# Side-chain replacements in a minibinder against a Penicillium HPt domain protein

The site on this HPt domain-containing protein from Penicillium posed a mixed chemical problem. Its largely helical surface set aromatic and aliphatic groups beside charged ones, so a binder had to cover nonpolar patches while leaving nearby charges paired or in water.

Target sequence: MDAPTMQASREFFTNSRNGFVVYLQGLSAGETSGQDVTTIQTELRRISHRLSGWTGLLDDPNELTCSCLSDRCRNLSSIIVEVAELVTIRDGQLPVTVMKMFNMLAMQVGRLTLDGHREEDEYAQGFERMAKDEDRRWQIGSQGPDDGRAAILFGLWTRMNRTSEHGLDCTCR

Starting 75-residue minibinder: MRELFFLAEFTIESLGLEPDFMVMKEGDRVNVYFIDDNGNKKLVITIYKDGRVELLEPDIEEAREIAEEIERRLR

This is the structural model for those sequences.
Amino acid sequence: MDAPTMQASREFFTNSRNGFVVYLQGLSAGETSGQDVTTIQTELRRISHRLSGWTGLLDDPNELTCSCLSDRCRNLSSIIVEVAELVTIRDGQLPVTVMKMFNMLAMQVGRLTLDGHREEDEYAQGFERMAKDEDRRWQIGSQGPDDGRAAILFGLWTRMNRTSEHGLDCTCR
Amino acid sequence: MRELFFLAEFTIESLGLEPDFMVMKEGDRVNVYFIDDNGNKKLVITIYKDGRVELLEPDIEEAREIAEEIERRLR
Repeated sequence: MDAPTMQASREFFTNSRNGFVVYLQGLSAGETSGQDVTTIQTELRRISHRLSGWTGLLDDPNELTCSCLSDRCRNLSSIIVEVAELVTIRDGQLPVTVMKMFNMLAMQVGRLTLDGHREEDEYAQGFERMAKDEDRRWQIGSQGPDDGRAAILFGLWTRMNRTSEHGLDCTCR
Repeated sequence: MRELFFLAEFTIESLGLEPDFMVMKEGDRVNVYFIDDNGNKKLVITIYKDGRVELLEPDIEEAREIAEEIERRLR
């Protein structure tokens, strides 16, 4: 009986990540698929548990000098639970601010990759480019200092990108 | 360690138990926790770096199923 090979492990990781992204993207587009609030919250907490389990795993323990992927997994695990608590459905709709939070989460989950595999991971590279574009929009400025929704979104975006060593510009793999 | 971690996640998923169990890499070990309805974690399985599987909660049927299948797949 064989343990999974390194190739099979990469495939299982990418399939799991991609499935999480599809779910988050659906929510960001307002697609609840008939789910009630409790079901959505349960699925989000399940994703959070998987991300928490990935903390410290995605980095190559033999070659790495930083903890950027681990930090990102930890941040996203915590934030997705916070966002899950904000889920409501009114008139068949998710709040627009919460949908924007899901879009940010989808980008950040989609850019997760196995260290040493990043150059071959076109899916994550695509989300990396989207995340950099999103960061640029935030750096140009919000709708104004008094917009509480923009401040909340910017705060979450900043937390998602915060690492102990590098920010969005991390070149560690 | 990556291989053991994903073996555990894959096993739990293949048994249809992933909503209730969580896999963590903790040092040189892969730990599997049972998650109750309140979100509390209980350690039920430890997989050591050498591939030994220790079942810490034999009274939990699903934990036994997971541990047995992991051991089968490691053989």

All structures and binding outcomes here were computed, and none was measured. Each design was made from the running best and compared with it.

## E3K + E18D + K25P

Consider E3K + E18D + K25P: relative to the starting binder, predicted affinity was lowered. Binder Glu3 had rested on target Thr5, Glu18 on target Arg46 and Lys25 on target Leu57. The variant could not be placed reliably. Proline lacks a backbone NH and may have disturbed the first strand, but its effect was not isolated. The start remained the running best.

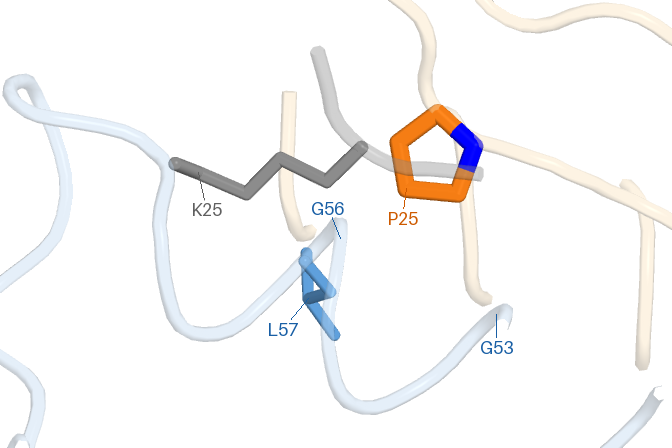
K25P near target Gly53, Gly56 and Leu57, with the old side chain gray, the new one orange and target residues blue. Each close-up shows one of several predicted models, with close polar atoms joined by dashes; the discussion ignores those that don't recur across predictions.

## V23H + K25L

V23H + K25L versus the running best: weaker predicted binding. In the binder's first strand, Val23 had grazed target Gly53, and Lys25 had lain against target Leu57. No dependable binding geometry emerged. Exchanging a strand-favoring valine for a larger polar ring may have been costly, as may removing the lysine's charge. Neither replacement was kept.

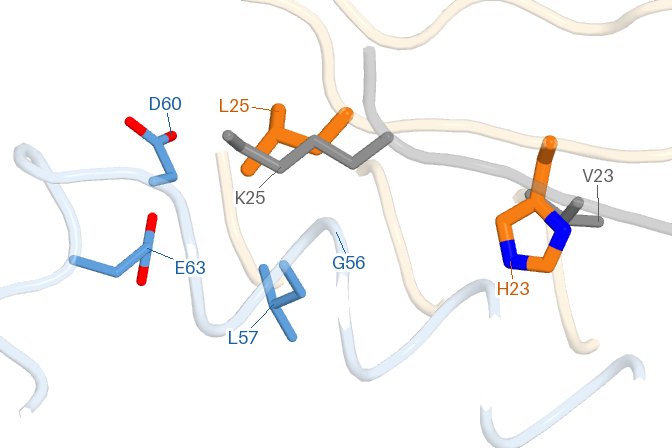
K25L and V23H with target Gly56, Leu57, Asp60 and Glu63.

## I35V + G39D

When I35V + G39D was introduced, the prediction was tighter binding. Shortening binder residue 35, in the second strand, left it only brushing target His49. In the third strand, Asp39 hydrogen-bonded to that histidine, where glycine had made no lasting contact. Binder Glu3 also gained packing against target Met6. The new polar contact plausibly outweighed the lost methyl group, and both replacements were carried forward.

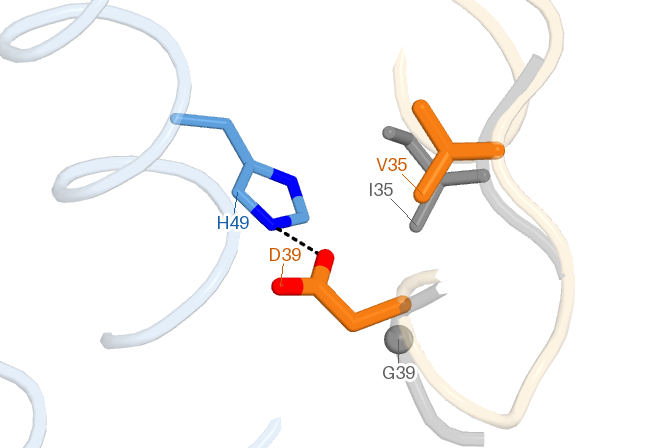
I35V and G39D beside target His49.

## F5N + E18T

Should F5N + E18T be made, recognition of the target was predicted to deteriorate sharply. Phe5, in the binder's first helix, had covered target Gly53, Trp54 and Leu57, while loop residue Glu18 had packed against target Arg46 and paired with Arg50. The variant had no trustworthy placement. Losing either the broad nonpolar face or the negative charge could have contributed, and the design was dropped.

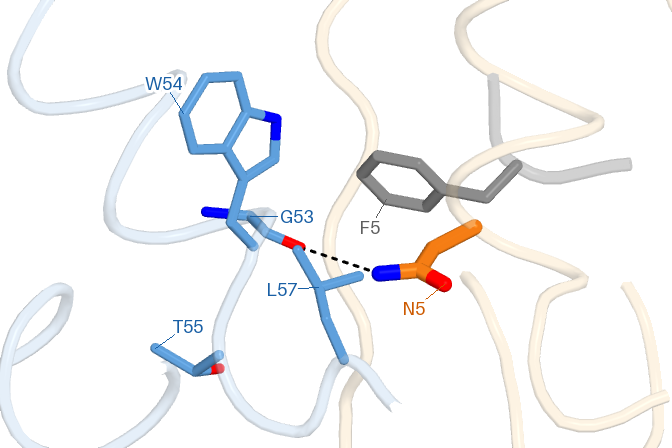
F5N with target Gly53, Trp54, Thr55 and Leu57.

## R2V + F10S + V35I

The R2V + F10S + V35I replacements greatly enhanced predicted affinity. Binder Arg2 had hydrogen-bonded to the target backbone at Leu57, Leu58 and Asp115, whereas Val2 lay against target Met6. Further along the first helix, Ser10 kept the contact with target Phe12 but not Met1, which binder Phe6 now reached. Restored Ile35 again packed against target His49.

The smaller side chains may have let the helix seat better despite the lost hydrogen bonds, though no single replacement could be credited. This design became the running best.

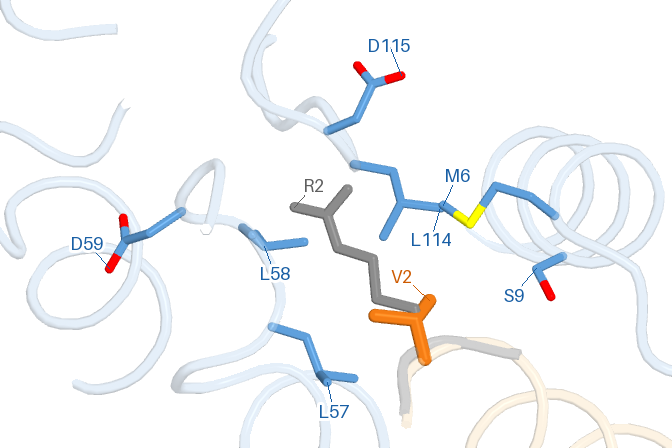
R2V with target Met6, Leu57, Leu58, Leu114 and Asp115.

## F6L + I35Y

Consider F6L + I35Y: relative to the running best, computed affinity was greatly lowered. From the first helix, binder Phe6 had nestled among target Met1, Ser9, Phe12, Phe13, Trp54, Leu57 and Leu114, while Ile35 had met target His49. The new complex was too uncertain to read. Leucine may have underfilled the aromatic pocket, or tyrosine crowded the histidine. Both were discarded.

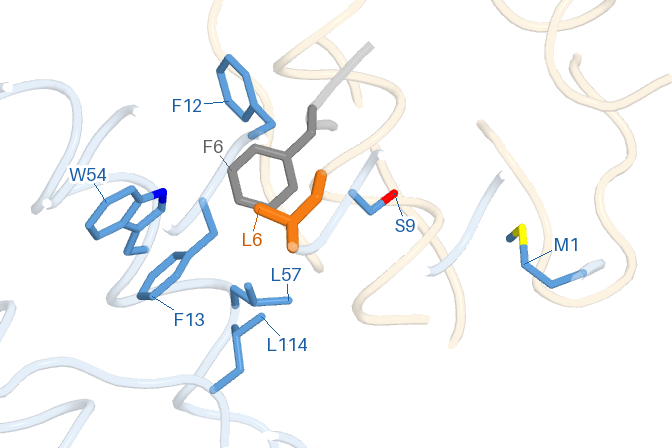
F6L among target Phe12, Phe13, Trp54, Leu57 and Leu114.

## P19H + M22G

P19H + M22G versus the running best: stronger modelled binding. In the binder's loop, Pro19 had only skimmed target His49, whereas His19 packed against and hydrogen-bonded to target Glu43 and Arg46. Gly22, in the first strand, gave up methionine's contact with target His49, and binder Glu18 lost its salt bridges to target Arg46 and Arg50. These mixed changes did not reveal which replacement helped. Both were carried forward.

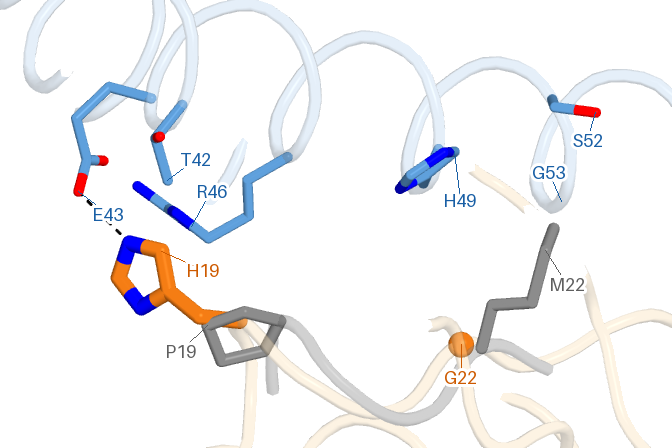
P19H and M22G with target Glu43, Arg46, His49 and Ser52.

## F6I + E18T

With F6I + E18T introduced, the calculation showed much looser binding. Binder Ile6 still touched target Ser9 and Phe12 but no longer reached Phe13, Trp54, Leu57 or Leu114. Thr18 traded packing against target Arg46 for a hydrogen bond. Binder Val2 shifted from target Met6 to Met1, and binder Glu3 lost target Pro4 and Met6. The underfilled pocket seemed the likelier cause, and the running best stood.

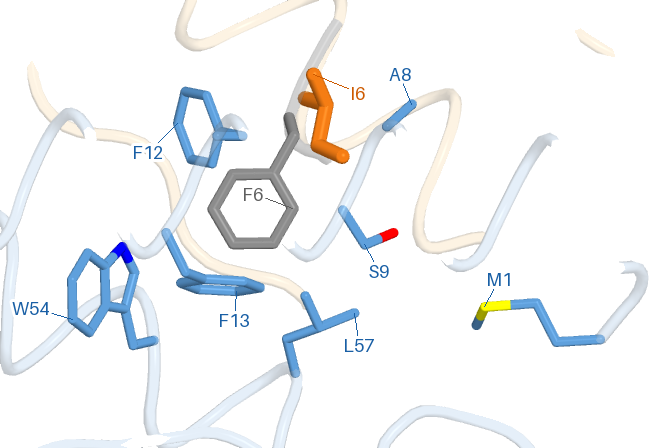
F6I with target Ser9, Phe12, Phe13, Trp54 and Leu57.

## F6L + S10D

Were F6L + S10D made, recognition was expected to deteriorate severely. Binder Phe6 and Ser10, a helical turn apart, had both touched target Phe12, and no credible arrangement was found for their replacements. Besides removing the ring, this design put a carboxylate near a nonpolar surface, where shedding water would probably be costly. It was not kept.

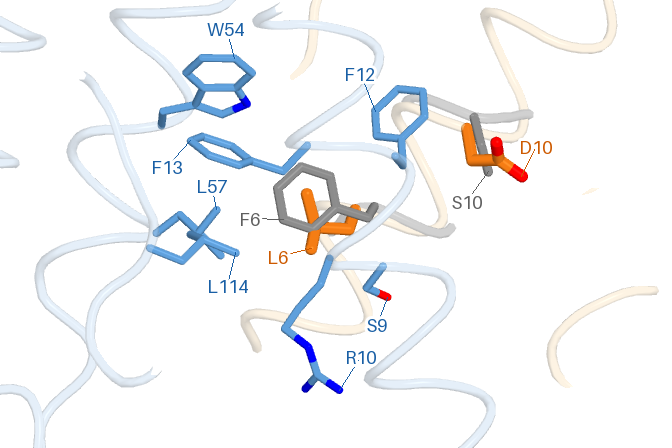
F6L and S10D with target Ser9, Arg10, Phe12, Phe13 and Trp54.

## F6Y + E9D + D39A

The F6Y + E9D + D39A replacements strongly reduced predicted affinity. Beside the pocket holding Phe6, binder Glu9 had formed a salt bridge with target Arg50 and a hydrogen bond with Trp54. Binder Asp39 had bonded to target His49. With the variant's position unresolved, a buried tyrosine hydroxyl, aspartate's shorter reach and alanine's lack of a polar group all remained possible causes. The design was set aside.

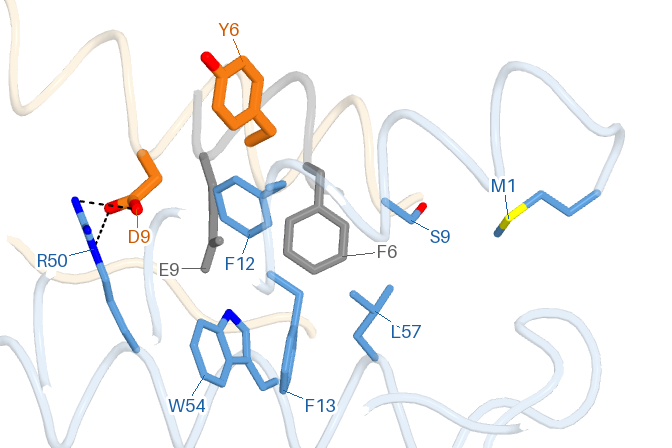
F6Y and E9D with target Phe12, Phe13, Arg50 and Trp54.

## F6L + L74W

Consider F6L + L74W: against the running best, modelled affinity fell steeply. Leu74, in the binder's second helix, had leaned on target Pro4, while Phe6 had filled the aromatic pocket. No reliable contacts could be assigned afterward. Tryptophan may have been too bulky, but the result matched the earlier F6L designs, which pointed toward the missing ring. Neither replacement was retained.

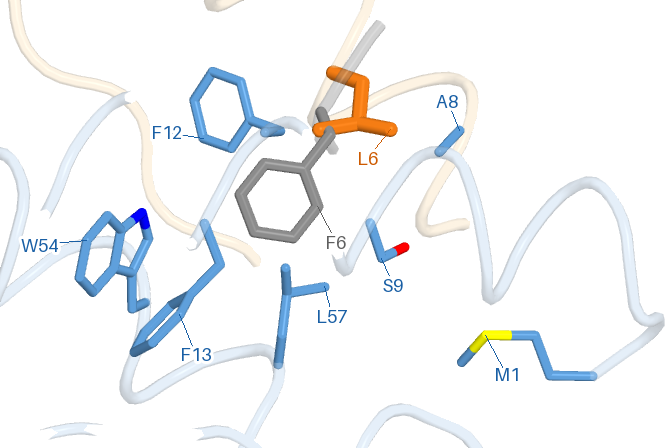
F6L with target Met1, Ser9, Phe12, Phe13 and Trp54.

## F5L + L7M + L74I

F5L + L7M + L74I versus the running best: far weaker in the prediction. Binder Leu5 held target Leu57 but lost Gly53 and Trp54. Met7 kept target Pro4 and added Met1, Ile74 scarcely reached that proline, and binder Lys25 gained target Gly56. A flat ring probably covered the surface at target Gly53 better than leucine could, although that change was not isolated. The running best was unchanged.

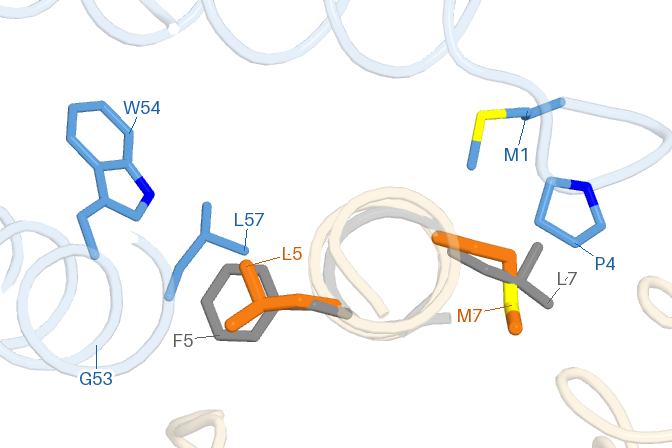
F5L and L7M with target Met1, Pro4, Gly53, Trp54 and Leu57.

## F6I

When F6I was introduced alone, predicted binding was much looser. The variant had no convincing placement to compare with the fit of binder Phe6 against target Phe12, Phe13, Trp54 and their neighbors. Here the loss belonged to position 6 alone. Isoleucine is hydrophobic but shorter and beta-branched, so the pocket appeared to need the ring's reach and shape. Phe6 was kept.

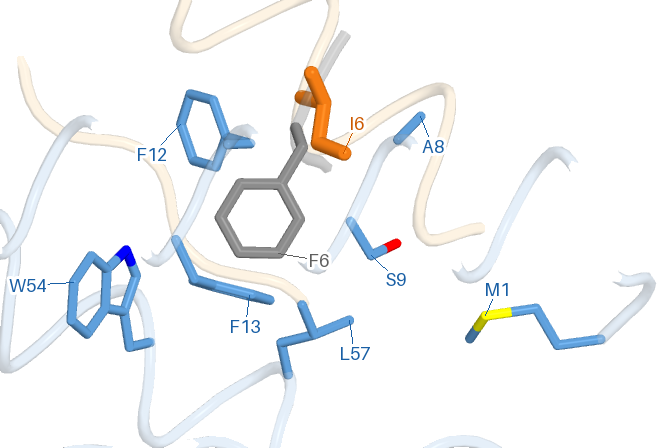
F6I among target Ser9, Phe12, Phe13, Trp54 and Leu57.

## H19P

Should H19P be made, recognition was predicted to improve. The histidine's hydrogen bonds to target Glu43 and Arg46 disappeared, but Pro19 settled against target Thr42, Arg45, Arg46 and His49, with a backbone hydrogen bond to His49. Binder Glu18 regained its salt bridges to target Arg46 and Arg50, and Asp39 paired with target Arg45. Proline's rigidity may have positioned the loop for these contacts, and it was kept.

This reversal also implied that M22G had driven the earlier P19H + M22G gain, perhaps by making room near target His49.

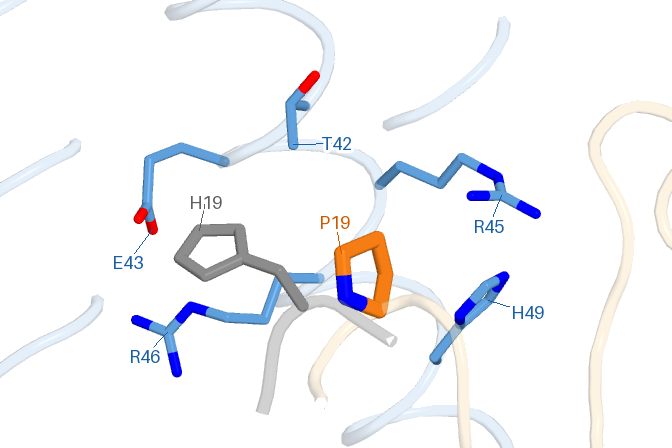
H19P with target Thr42, Glu43, Arg45, Arg46 and His49.

## M1N + V2F + P19L

The M1N + V2F + P19L replacements greatly reduced computed affinity. Binder residue 1 remained marginal, and Phe2 added target Glu63 and Leu114 to valine's contacts with Met6 and Leu57. Leu19, however, retained only target Arg46. Salt bridges from binder Glu13 to target Arg50 and binder Glu18 to target Arg46 were lost, as was the contact of Phe6 with target Met1. Disturbing the loop probably outweighed the added packing, and the design was dropped.

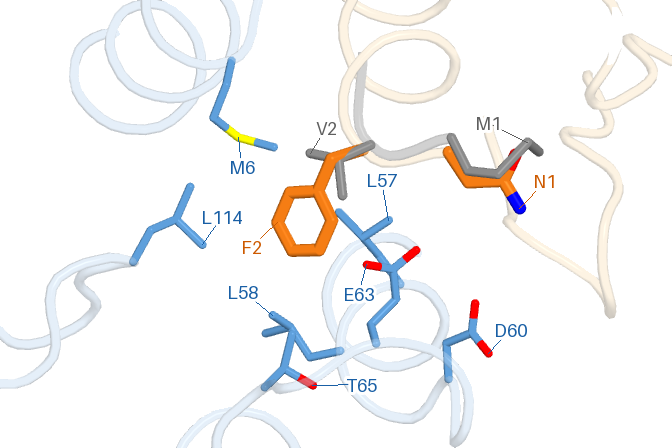
V2F and M1N with target Met6, Leu57, Glu63 and Leu114.

## The overall best design

The best design was the one produced by H19P. It differed from the start by R2V + F10S + M22G + G39D and was predicted to bind far better, with a confidently modelled interface.

Final sequence: MVELFFLAESTIESLGLEPDFGVMKEGDRVNVYFIDDNDNKKLVITIYKDGRVELLEPDIEEAREIAEEIERRLR

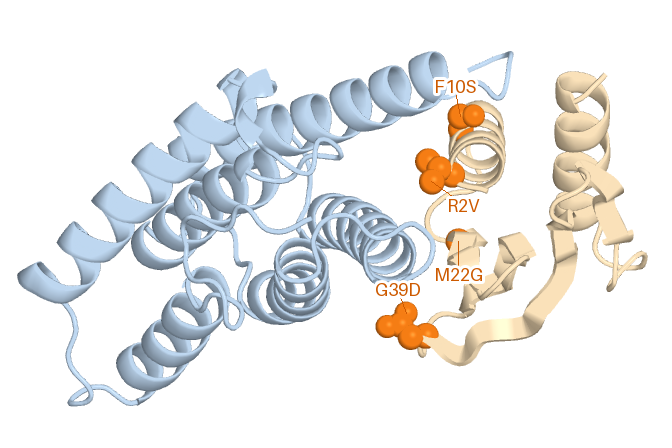
The whole final complex, with the target pale blue, the binder pale orange and side chains that differ from the start as orange spheres.

## What this target wants from a binder

The predictions favored a first helix with phenylalanine at position 6, filling the pocket around target Phe12, Phe13 and Leu57, and at position 5, covering target Gly53 and Trp54. The evidence was firmest for position 6. Small residues alongside, Val2 and Ser10, were favored as a set with Ile35, which lay against target His49.

Around this nonpolar core, the preferred design matched charges. Binder Glu9, Glu13 and Glu18 paired with target Arg50, Glu18 also with target Arg46, Asp39 with target Arg45, and Lys25 with target Asp60. Near target His49, the predictions favored proline at binder position 19 together with glycine at 22.

They argued most clearly against isoleucine at position 6. Designs with leucine or tyrosine there, asparagine or leucine at 5, leucine at 19, or replacements of Glu9, Glu18 or Lys25 also fared worse, though always alongside other changes. Extra contacts at the rim did not rescue predicted binding when the aromatic anchors or the loop contacts were lost.